The target was the transcriptional regulator MraZ, from Bacteroidota.

Target sequence: MIRFSAKHSALIDDKGRVVLPSSLKKAMGELADLPLVIEKDIYKPCLNIFPEKYWNQRLELIERQLNQFDEEDDDLLADIYENYTTVTMAPNGRINIPADFMEYAGISREVVFIGKGKSIRMWDEAQYNTAREGRKPLREMFRERLGNNPENSEG

Starting binder: SEEEEIREGVLELARRIVSSPPDEDTEVEYTLSSGGTIEATFIAEDRSVQVFHDNVDMSITKVRDILKNYLVEKGVVDPNAQ

In silico complex, binder last:
């Protein structure tokens, strides 16, 4: 099972062409030769990149929770499909980020790739740095989100 | 100095690229004494270079400029490539 990790600063050109850091490409193994999905993140001004296999698994789980006979769920499903696109990575790791995805994420030149388990998050570097300045220290977040959960409070 | 170490690491990556076949893509990496990493990929198709780093106290743009300037001077990278 692939788990993407770590941070890399990189550059994207004005046509949306960027090369994926080699360590992240290598972590994909055989999945690197198969399509990738680029998704607009629903919470933050950034992009998520998935091997298509992992994306399809995630999408299947979401679809099973939606009622196609409910108009709001049907609208949500349509929005989900509009919110991502499929790209192919060249052997050298180059991918093309569509212009509307770059605009959504506010990406100009300097970018950051963040490995995040089954996906890679891609940010404009300035926005990434601004977002991090507003985050609580890691120790405090662990305590708040995991330390107060009775199932995680074993001594 | 740390800046001097970073510059020397970037130039070492450049020398490895110069020593590689010009018609093939090349991936190189360097680890600083701090544990920070610098990576570069030469893309033969358009004679360009892409850089990456983590935990390096120098902007990615400056790292790329140092590397690109050297490679352009050696005739490996297209000066107009981004």
């Amino acid at each position: 099972m692939i788990r993407f990790s770590a941070k890399h600063s990189a550059l994207i050109d004005d046509k949306g062409r960027v090369v994926l850091p080699s360590s992240l490409k290598k972590a994909m193994g055989e999945l690197a030769d198969l399509p990738l999905v680029i998704e607009k993140d629903i919470y933050k001004p950034c992009l998520n990149i998935f091997p298509e296999k992992y994306w399809n698994q995630r999408l299947e789980l979401i679809e099973r929770q939606l009622n196609q006979f409910d108009e709001e769920d049907d609208d949500l499903l349509a929005d989900i499909y509009e919110n991502y696109t499929t790209v192919t990575m060249a052997p050298n790791g180059r991918i093309n980020i569509p212009a509307d995805f770059m605009e959504y994420a506010g990406i100009s030149r300097e970018v950051v790739f963040i490995g995040k388990g089954k996906s890679i998050r891609m940010w404009d570097e300035a926005q990434y740095n601004t977002a991090r300045e507003g985050r609580k220290p890691l120790r405090e977040m662990f305590r708040e989100r995991l330390g107060n959960n009775p199932e995680n409070s074993e001594g | 100095s740390e800046e001097e170490e970073i510059r020397e690491g970037v130039l070492e990556l450049a020398r490895r690229i110069v020593s590689s076949p010009p018609d093939e893509d090349t991936e190189v990496e360097y680890t600083l004494s701090s544990g920070g990493t610098i990576e570069a990929t030469f893309i033969a198709e358009d004679r360009s270079v892409q850089v990456f780093h983590d935990n390096v106290d120098m902007s990615i743009t400056k790292v790329r400029d140092i590397l690109k300037n050297y490679l352009v001077e050696k005739g490996v990278v297209d000066p107009n490539a981004q």

All structures and binding effects described here were predicted by computation rather than measured.

## Round 1: Ile43→Met and Ile60→Val

The binder's Ile43, in strand 2, lay against the target's Asn92 and Arg94, while Ile60, in helix 2, rested on the target's Ser9, Ala10, Leu11 and Glu110. Together, the changes seemed inconsequential for predicted binding, and the starting binder remained the working design.

Met43 kept only Arg94, and Val60 lost Glu110. Elsewhere, the binder's Thr41 reached the target's Val19 and its Glu45 formed a salt bridge with Arg94, perhaps offsetting those losses.

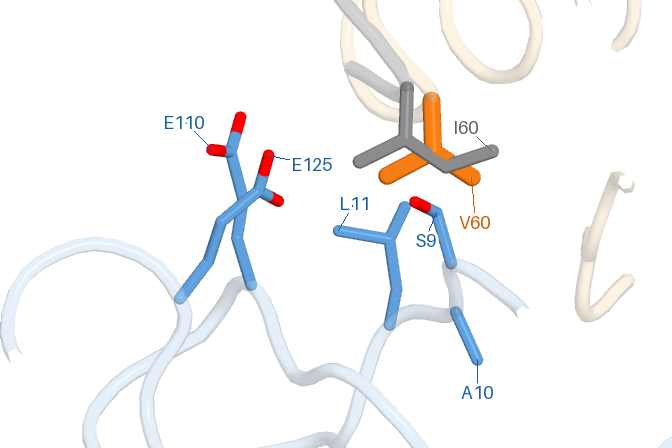
Ile60→Val near the target's Ser9, Ala10, Leu11 and Glu110, with the old side chain gray, the new one orange and target residues blue. Each close-up shows one of several predicted models, with close polar atoms joined by dashes; only those that persist from model to model count as bonds in the text.

## Round 2: Ile60→Gln

Glutamine replaced the binder's Ile60, which had covered the target's Ser9 through Leu11 and Glu110. Predicted affinity afterward was greatly reduced.

No reliable binding arrangement emerged. A polar amide was probably a poor substitute for a hydrocarbon against the target's Ala10 and Leu11.

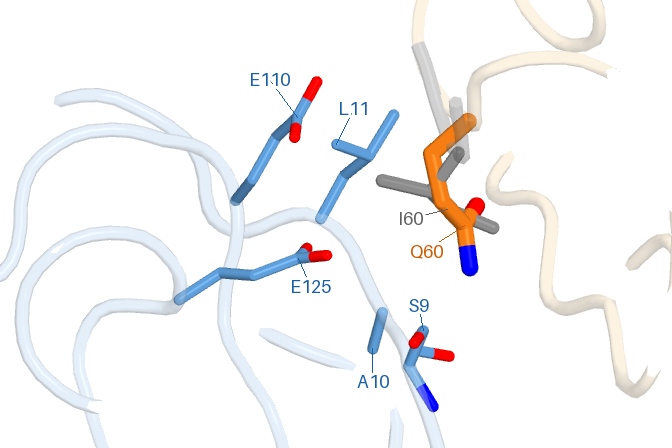
Ile60→Gln with the target's Ser9, Ala10, Leu11 and Glu110.

## Round 3: Ile60→Pro

The same binder isoleucine, seated on the target's Ser9 through Leu11 and Glu110, became proline. The prediction marked a decline from the working design.

Pro60 held three of those partners but lost Ala10, while the binder's Phe52 picked up the target's Ser22. Proline is nonpolar, but it lacks a backbone NH and may have strained helix 2.

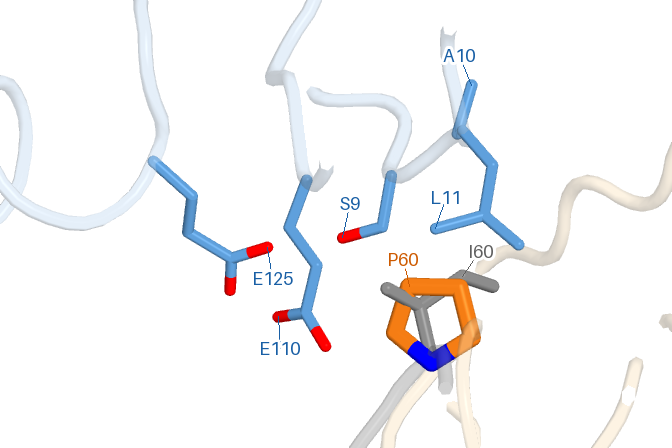
Ile60→Pro beside the target's Ser9, Ala10, Leu11 and Glu110.

## Round 4: Asp54→Leu

The binder's Asp54, in strand 3, leaned against the target's Lys7. The leucine variant was classed as strongly affinity-reducing in the prediction.

Its placement on the target was uncertain. Leucine offers no side-chain hydrogen bonds and may have been too bulky or greasy beside the lysine.

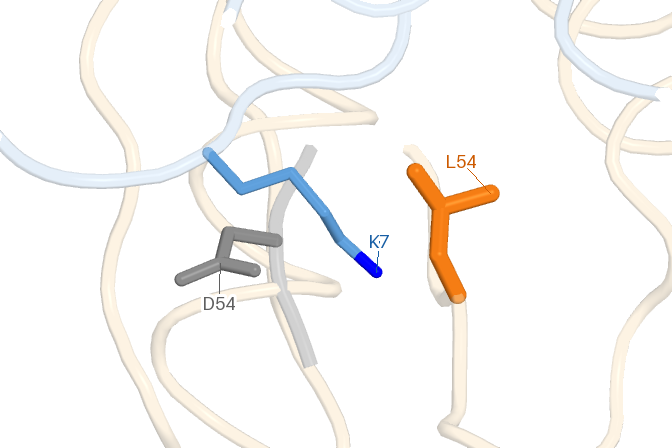
Asp54→Leu near the target's Lys7, with the variant laid onto the earlier design's pose.

## Round 5: Arg64→Glu

The binder's Arg64, in helix 2, touched the target's Leu11 and sat near the like charge of its Arg109. In sum, reversing the charge was a predicted setback.

Glutamate might have paired with Arg109, but the complex could not be modelled with confidence, leaving the cause unclear.

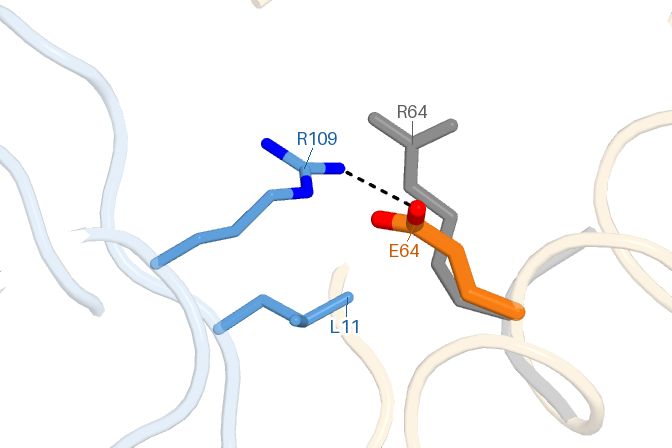
Arg64→Glu with the target's Leu11 and Arg109.

## Round 6: Ile60→Asn

Asparagine took the place of the binder's Ile60 over the target's Ser9 through Leu11 and Glu110. In the working design, this appeared highly unfavorable to predicted binding.

As with glutamine, no dependable pose was found. Asparagine is close to isoleucine in size, which pointed to polarity as a likely problem.

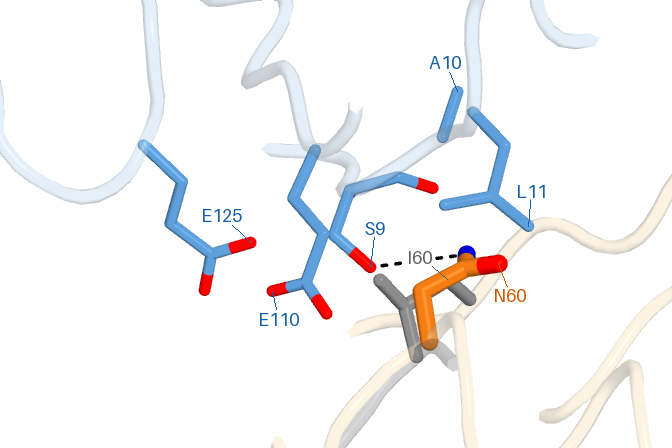
Ile60→Asn among the target's Ser9, Ala10, Leu11 and Glu110.

## Round 7: His53→Ile and Ile60→Lys

The binder's His53, in strand 3, shared a backbone-to-backbone hydrogen bond with the target's Ser9, which Ile60 also touched, along with Ala10, Leu11 and Glu110. After both changes, computed affinity fell sharply.

The binder's position was unresolved. Lysine fitted the pattern of polar residues faring badly at position 60, but Ile53 could also have contributed.

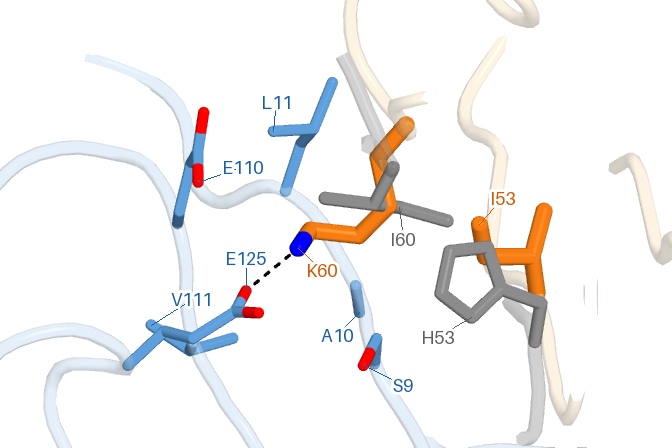
Ile60→Lys and His53→Ile with the target's Ser9, Ala10, Leu11 and Glu110.

## Round 8: Glu39→Arg and Phe52→Tyr

The binder's Glu39, in strand 2, hydrogen-bonded to the side chain and backbone of the target's Ser22. Phe52, in strand 3, covered the target's Ala10, Val19, Leu20 and Pro21. The pair registered a predicted decline from the working design.

Arg39 only grazed the target's His8, Ser22 and Ser23. Tyr52 took over the hydrogen bonds to Ser22 but lost Val19 and Leu20, and the binder's Glu27 lost its salt bridge to the target's Lys25. Any of these losses could have mattered.

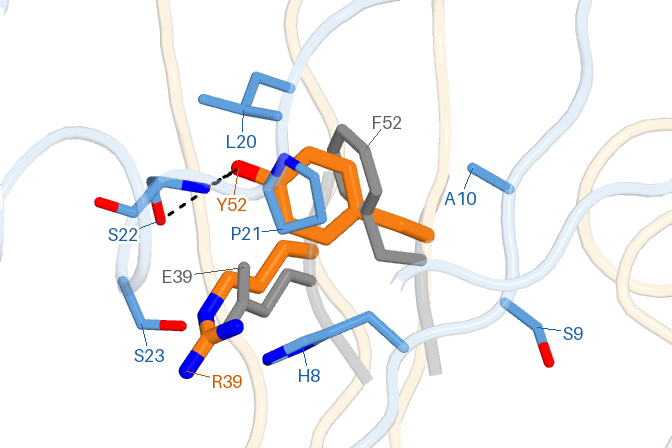
Phe52→Tyr and Glu39→Arg near the target's His8, Ala10, Pro21 and Ser22.

## Round 9: Asp54→Asn

The binder's Asp54, against the target's Lys7, was exchanged for its neutral amide. The change was predicted to be affinity-enhancing and entered the working design.

Asn54 only brushed the target's Lys7 and His8, so contacts did not explain the gain. Leucine had also removed the charge, which suggested that staying small and polar mattered.

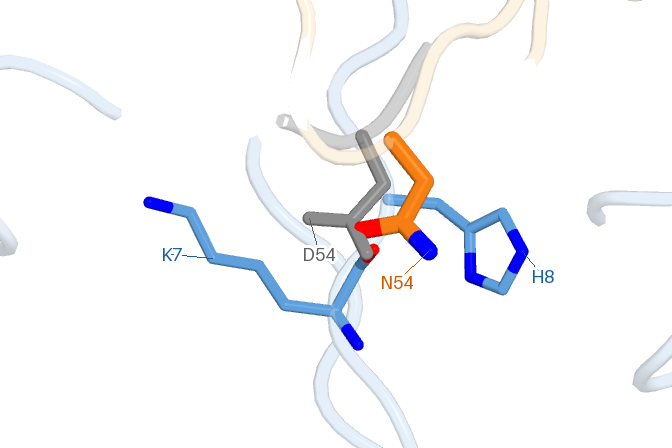
Asp54→Asn beside the target's Lys7 and His8.

## Round 10: Ile43→His and Phe52→Tyr

The binder's Ile43 now made only glancing contact with the target's Val19, Asn92 and Arg94, while Phe52 still covered Ala10 and Val19 through Pro21. Overall, the pair amounted to a modelled setback.

His43 hydrogen-bonded to the target's Asn92, and Tyr52 to its Ser22 backbone. Contact with Leu20 and the binder's salt bridge to Lys25 again disappeared. Tyrosine was a plausible culprit, though never tested alone.

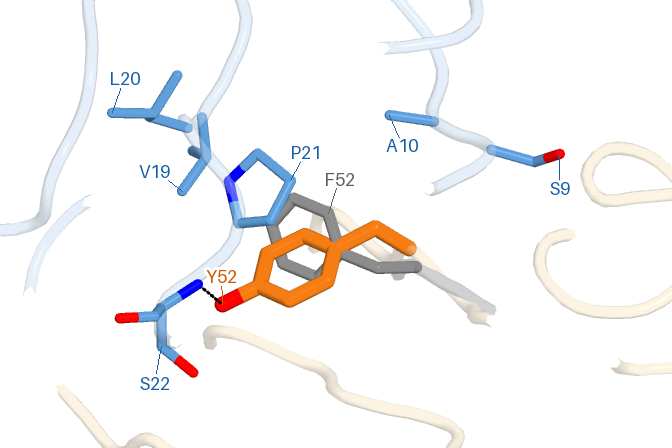
Phe52→Tyr with the target's Ala10, Val19, Leu20, Pro21 and Ser22.

## Round 11: Arg64→Glu

The binder's Arg64, still on the target's Leu11 and near Arg109, became glutamate again, now with Asn54 present. The change seemed unfavorable to predicted binding.

This time Glu64 kept Leu11 and formed a salt bridge with Arg109, so the contacts left the decline unexplained. Complementary charge was apparently not enough.

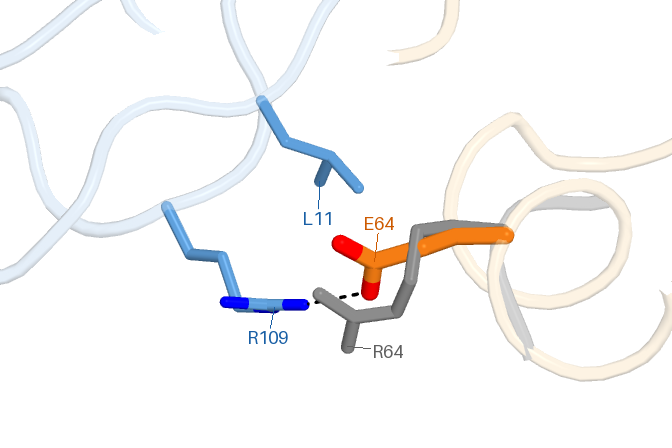
Arg64→Glu next to the target's Leu11 and Arg109.

## Round 12: Phe52→Val and His53→Gln

The binder's Phe52 lay across the target's Ala10 and Val19 through Pro21, and His53 bonded through its backbone to Ser9. Predicted affinity after these changes was greatly improved, and both joined the working design.

Val52 touched the target's His8, Val19 and Pro21, and Gln53 preserved the backbone bond. The binder's Glu39 settled against Ser22, its Ile43 settled against Arg94, and its Asp46 gained a salt bridge with Arg17. A smaller, strand-favoring valine may have let the sheet sit closer, but its effect could not be separated from glutamine's.

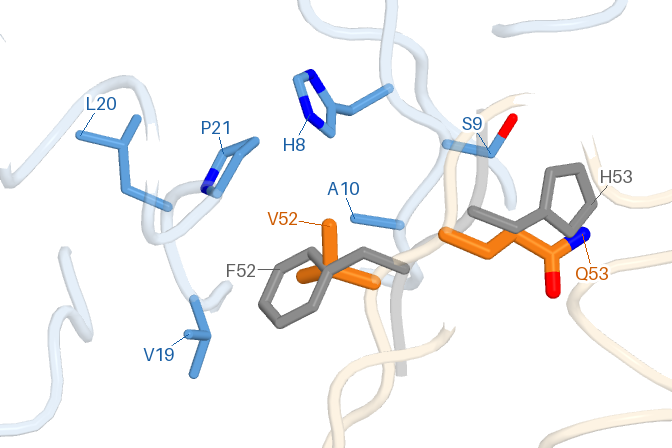
Phe52→Val and His53→Gln with the target's His8, Ser9, Val19 and Pro21.

## Round 13: Glu39→Tyr and Ile43→Glu

The binder's Glu39 hydrogen-bonded to the target's Ser22, and Ile43 rested on its Arg94. The prediction showed a steep decline from the working design.

Tyr39 touched the target's Val19 and Ser22 and bonded to the Asn92 backbone, while Glu43 bonded to Asn92 and formed salt bridges with Arg17 and Arg94. However, the Ser22 hydrogen bonds vanished, as did links from the binder's Asp25 to Asn92, Asp46 to Arg94 and Val52 to His8. The new contacts may have displaced more useful ones.

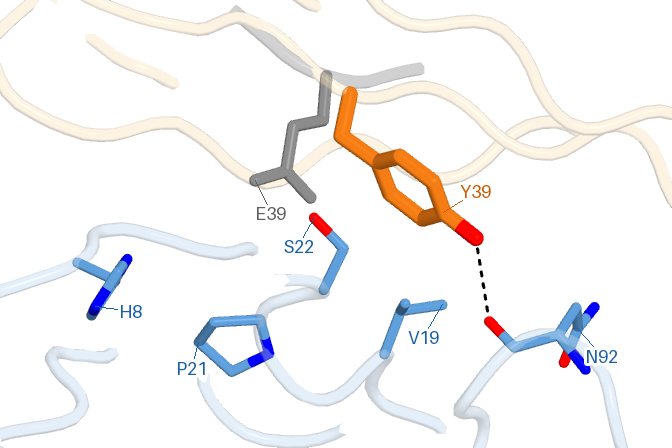
Glu39→Tyr near the target's Val19, Pro21, Ser22 and Asn92.

## Round 14: Gln82→His

The binder's C-terminal Gln82 lay against the target's Asp13 and Asp14, hydrogen-bonding to Asp14 and, through its own backbone, to Arg109. The histidine variant was computed to be affinity-reducing.

His82 retained only Asp13, although the binder's Val51 reached the target's Leu11. The rigid ring probably could not reproduce the flexible amide's hydrogen bonding.

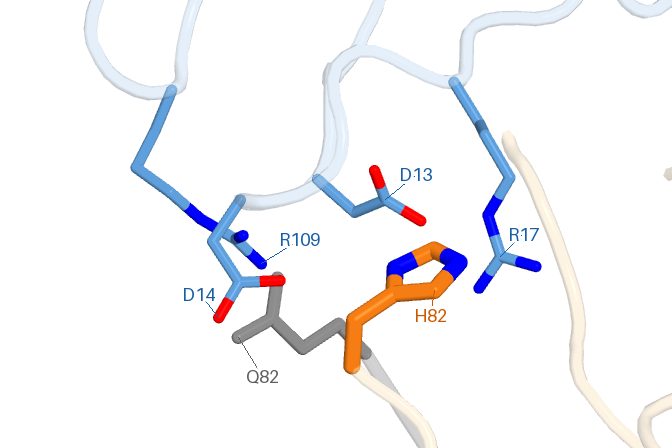
Gln82→His with the target's Asp13, Asp14, Arg17 and Arg109.

## Round 15: Glu27→Trp and Arg64→Tyr

The binder's Glu27, in strand 1, formed a salt bridge with the target's Lys25, while Arg64 touched Leu11 near Arg109. Taken together, the changes were a predicted improvement and were carried forward.

Trp27 gave up the salt bridge and lay against the target's Ser22. Tyr64 kept Leu11, which the binder's Val51 also reached. An uncharged ring may have covered Leu11 better than either arginine or glutamate, though Trp27 could equally have supplied the gain.

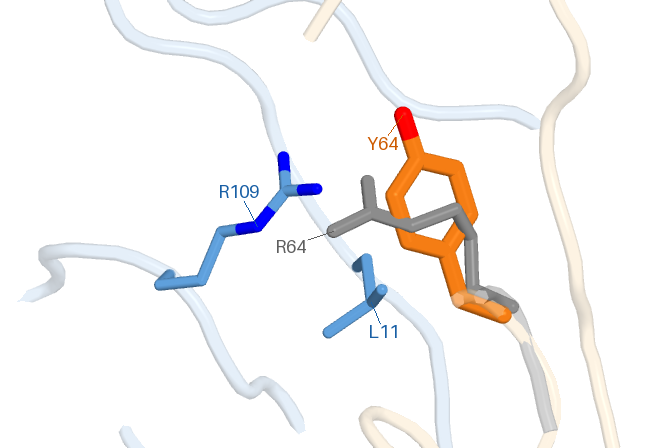
Arg64→Tyr beside the target's Leu11 and Arg109.

## Round 16: Ile60→Tyr

Tyrosine replaced the binder's Ile60 on the target's Ser9 through Leu11 and Glu110. In the working design, it appeared very unfavorable to predicted binding.

No trustworthy complex resulted. The ring was probably too large for the site, and its hydroxyl added polarity.

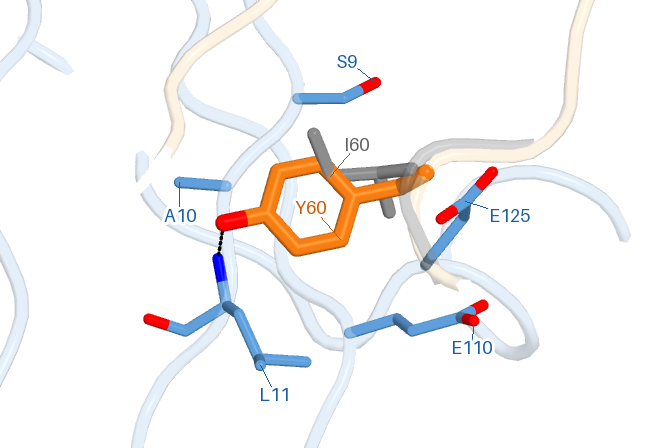
Ile60→Tyr with the target's Ser9, Ala10, Leu11 and Glu110.

## The resulting design

The best design came from round 15 and carried Glu27→Trp, Phe52→Val, His53→Gln, Asp54→Asn and Arg64→Tyr. It was predicted to bind far better than the starting binder, with a confidently modelled interface.

Final binder: SEEEEIREGVLELARRIVSSPPDEDTWVEYTLSSGGTIEATFIAEDRSVQVVQNNVDMSITKVYDILKNYLVEKGVVDPNAQ

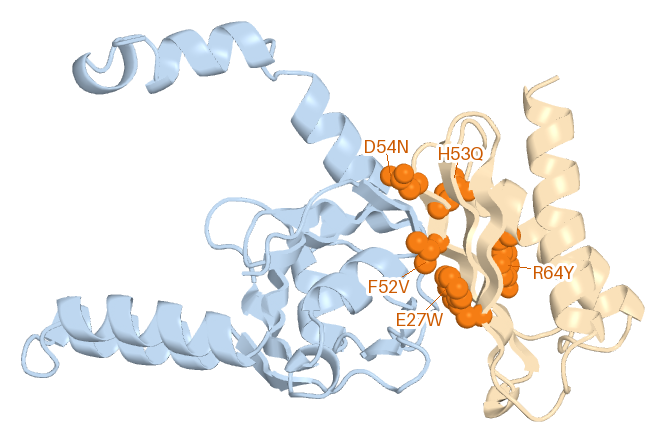
The whole final complex, with the target pale blue, the binder pale orange and side chains that differ from the start as orange spheres.

## What the target wanted

The predictions favored a compact, nonpolar residue at binder position 60, over the target's Ser9 through Leu11. Isoleucine served well, and valine was tolerated alongside Met43. Nearby, the binder's Val51 and Tyr64 covered Leu11, and its Thr61 hydrogen-bonded to the target's Glu110.

On binder strand 3, they favored valine at 52 together with glutamine at 53, preserving the backbone bond to the target's Ser9. Position 54 preferred a small neutral amide, which in the final model bonded to the target's Lys7 backbone.

Polar binder residues completed the interface: Glu39 at the target's Ser22, Asp25 at Asn92, Asp46 at Arg17 and Arg94, and Gln82 at Asp14. The binder's Trp27 and Ile43 added nonpolar contact with Ser22 and Arg94, respectively.

The predictions argued against polar residues, tyrosine or proline at binder position 60, leucine at 54, glutamate at 64 and histidine at 82. Replacing Glu39 or placing tyrosine at 52 also fared poorly, though only in paired changes. New salt bridges alone were no guarantee of better predicted binding.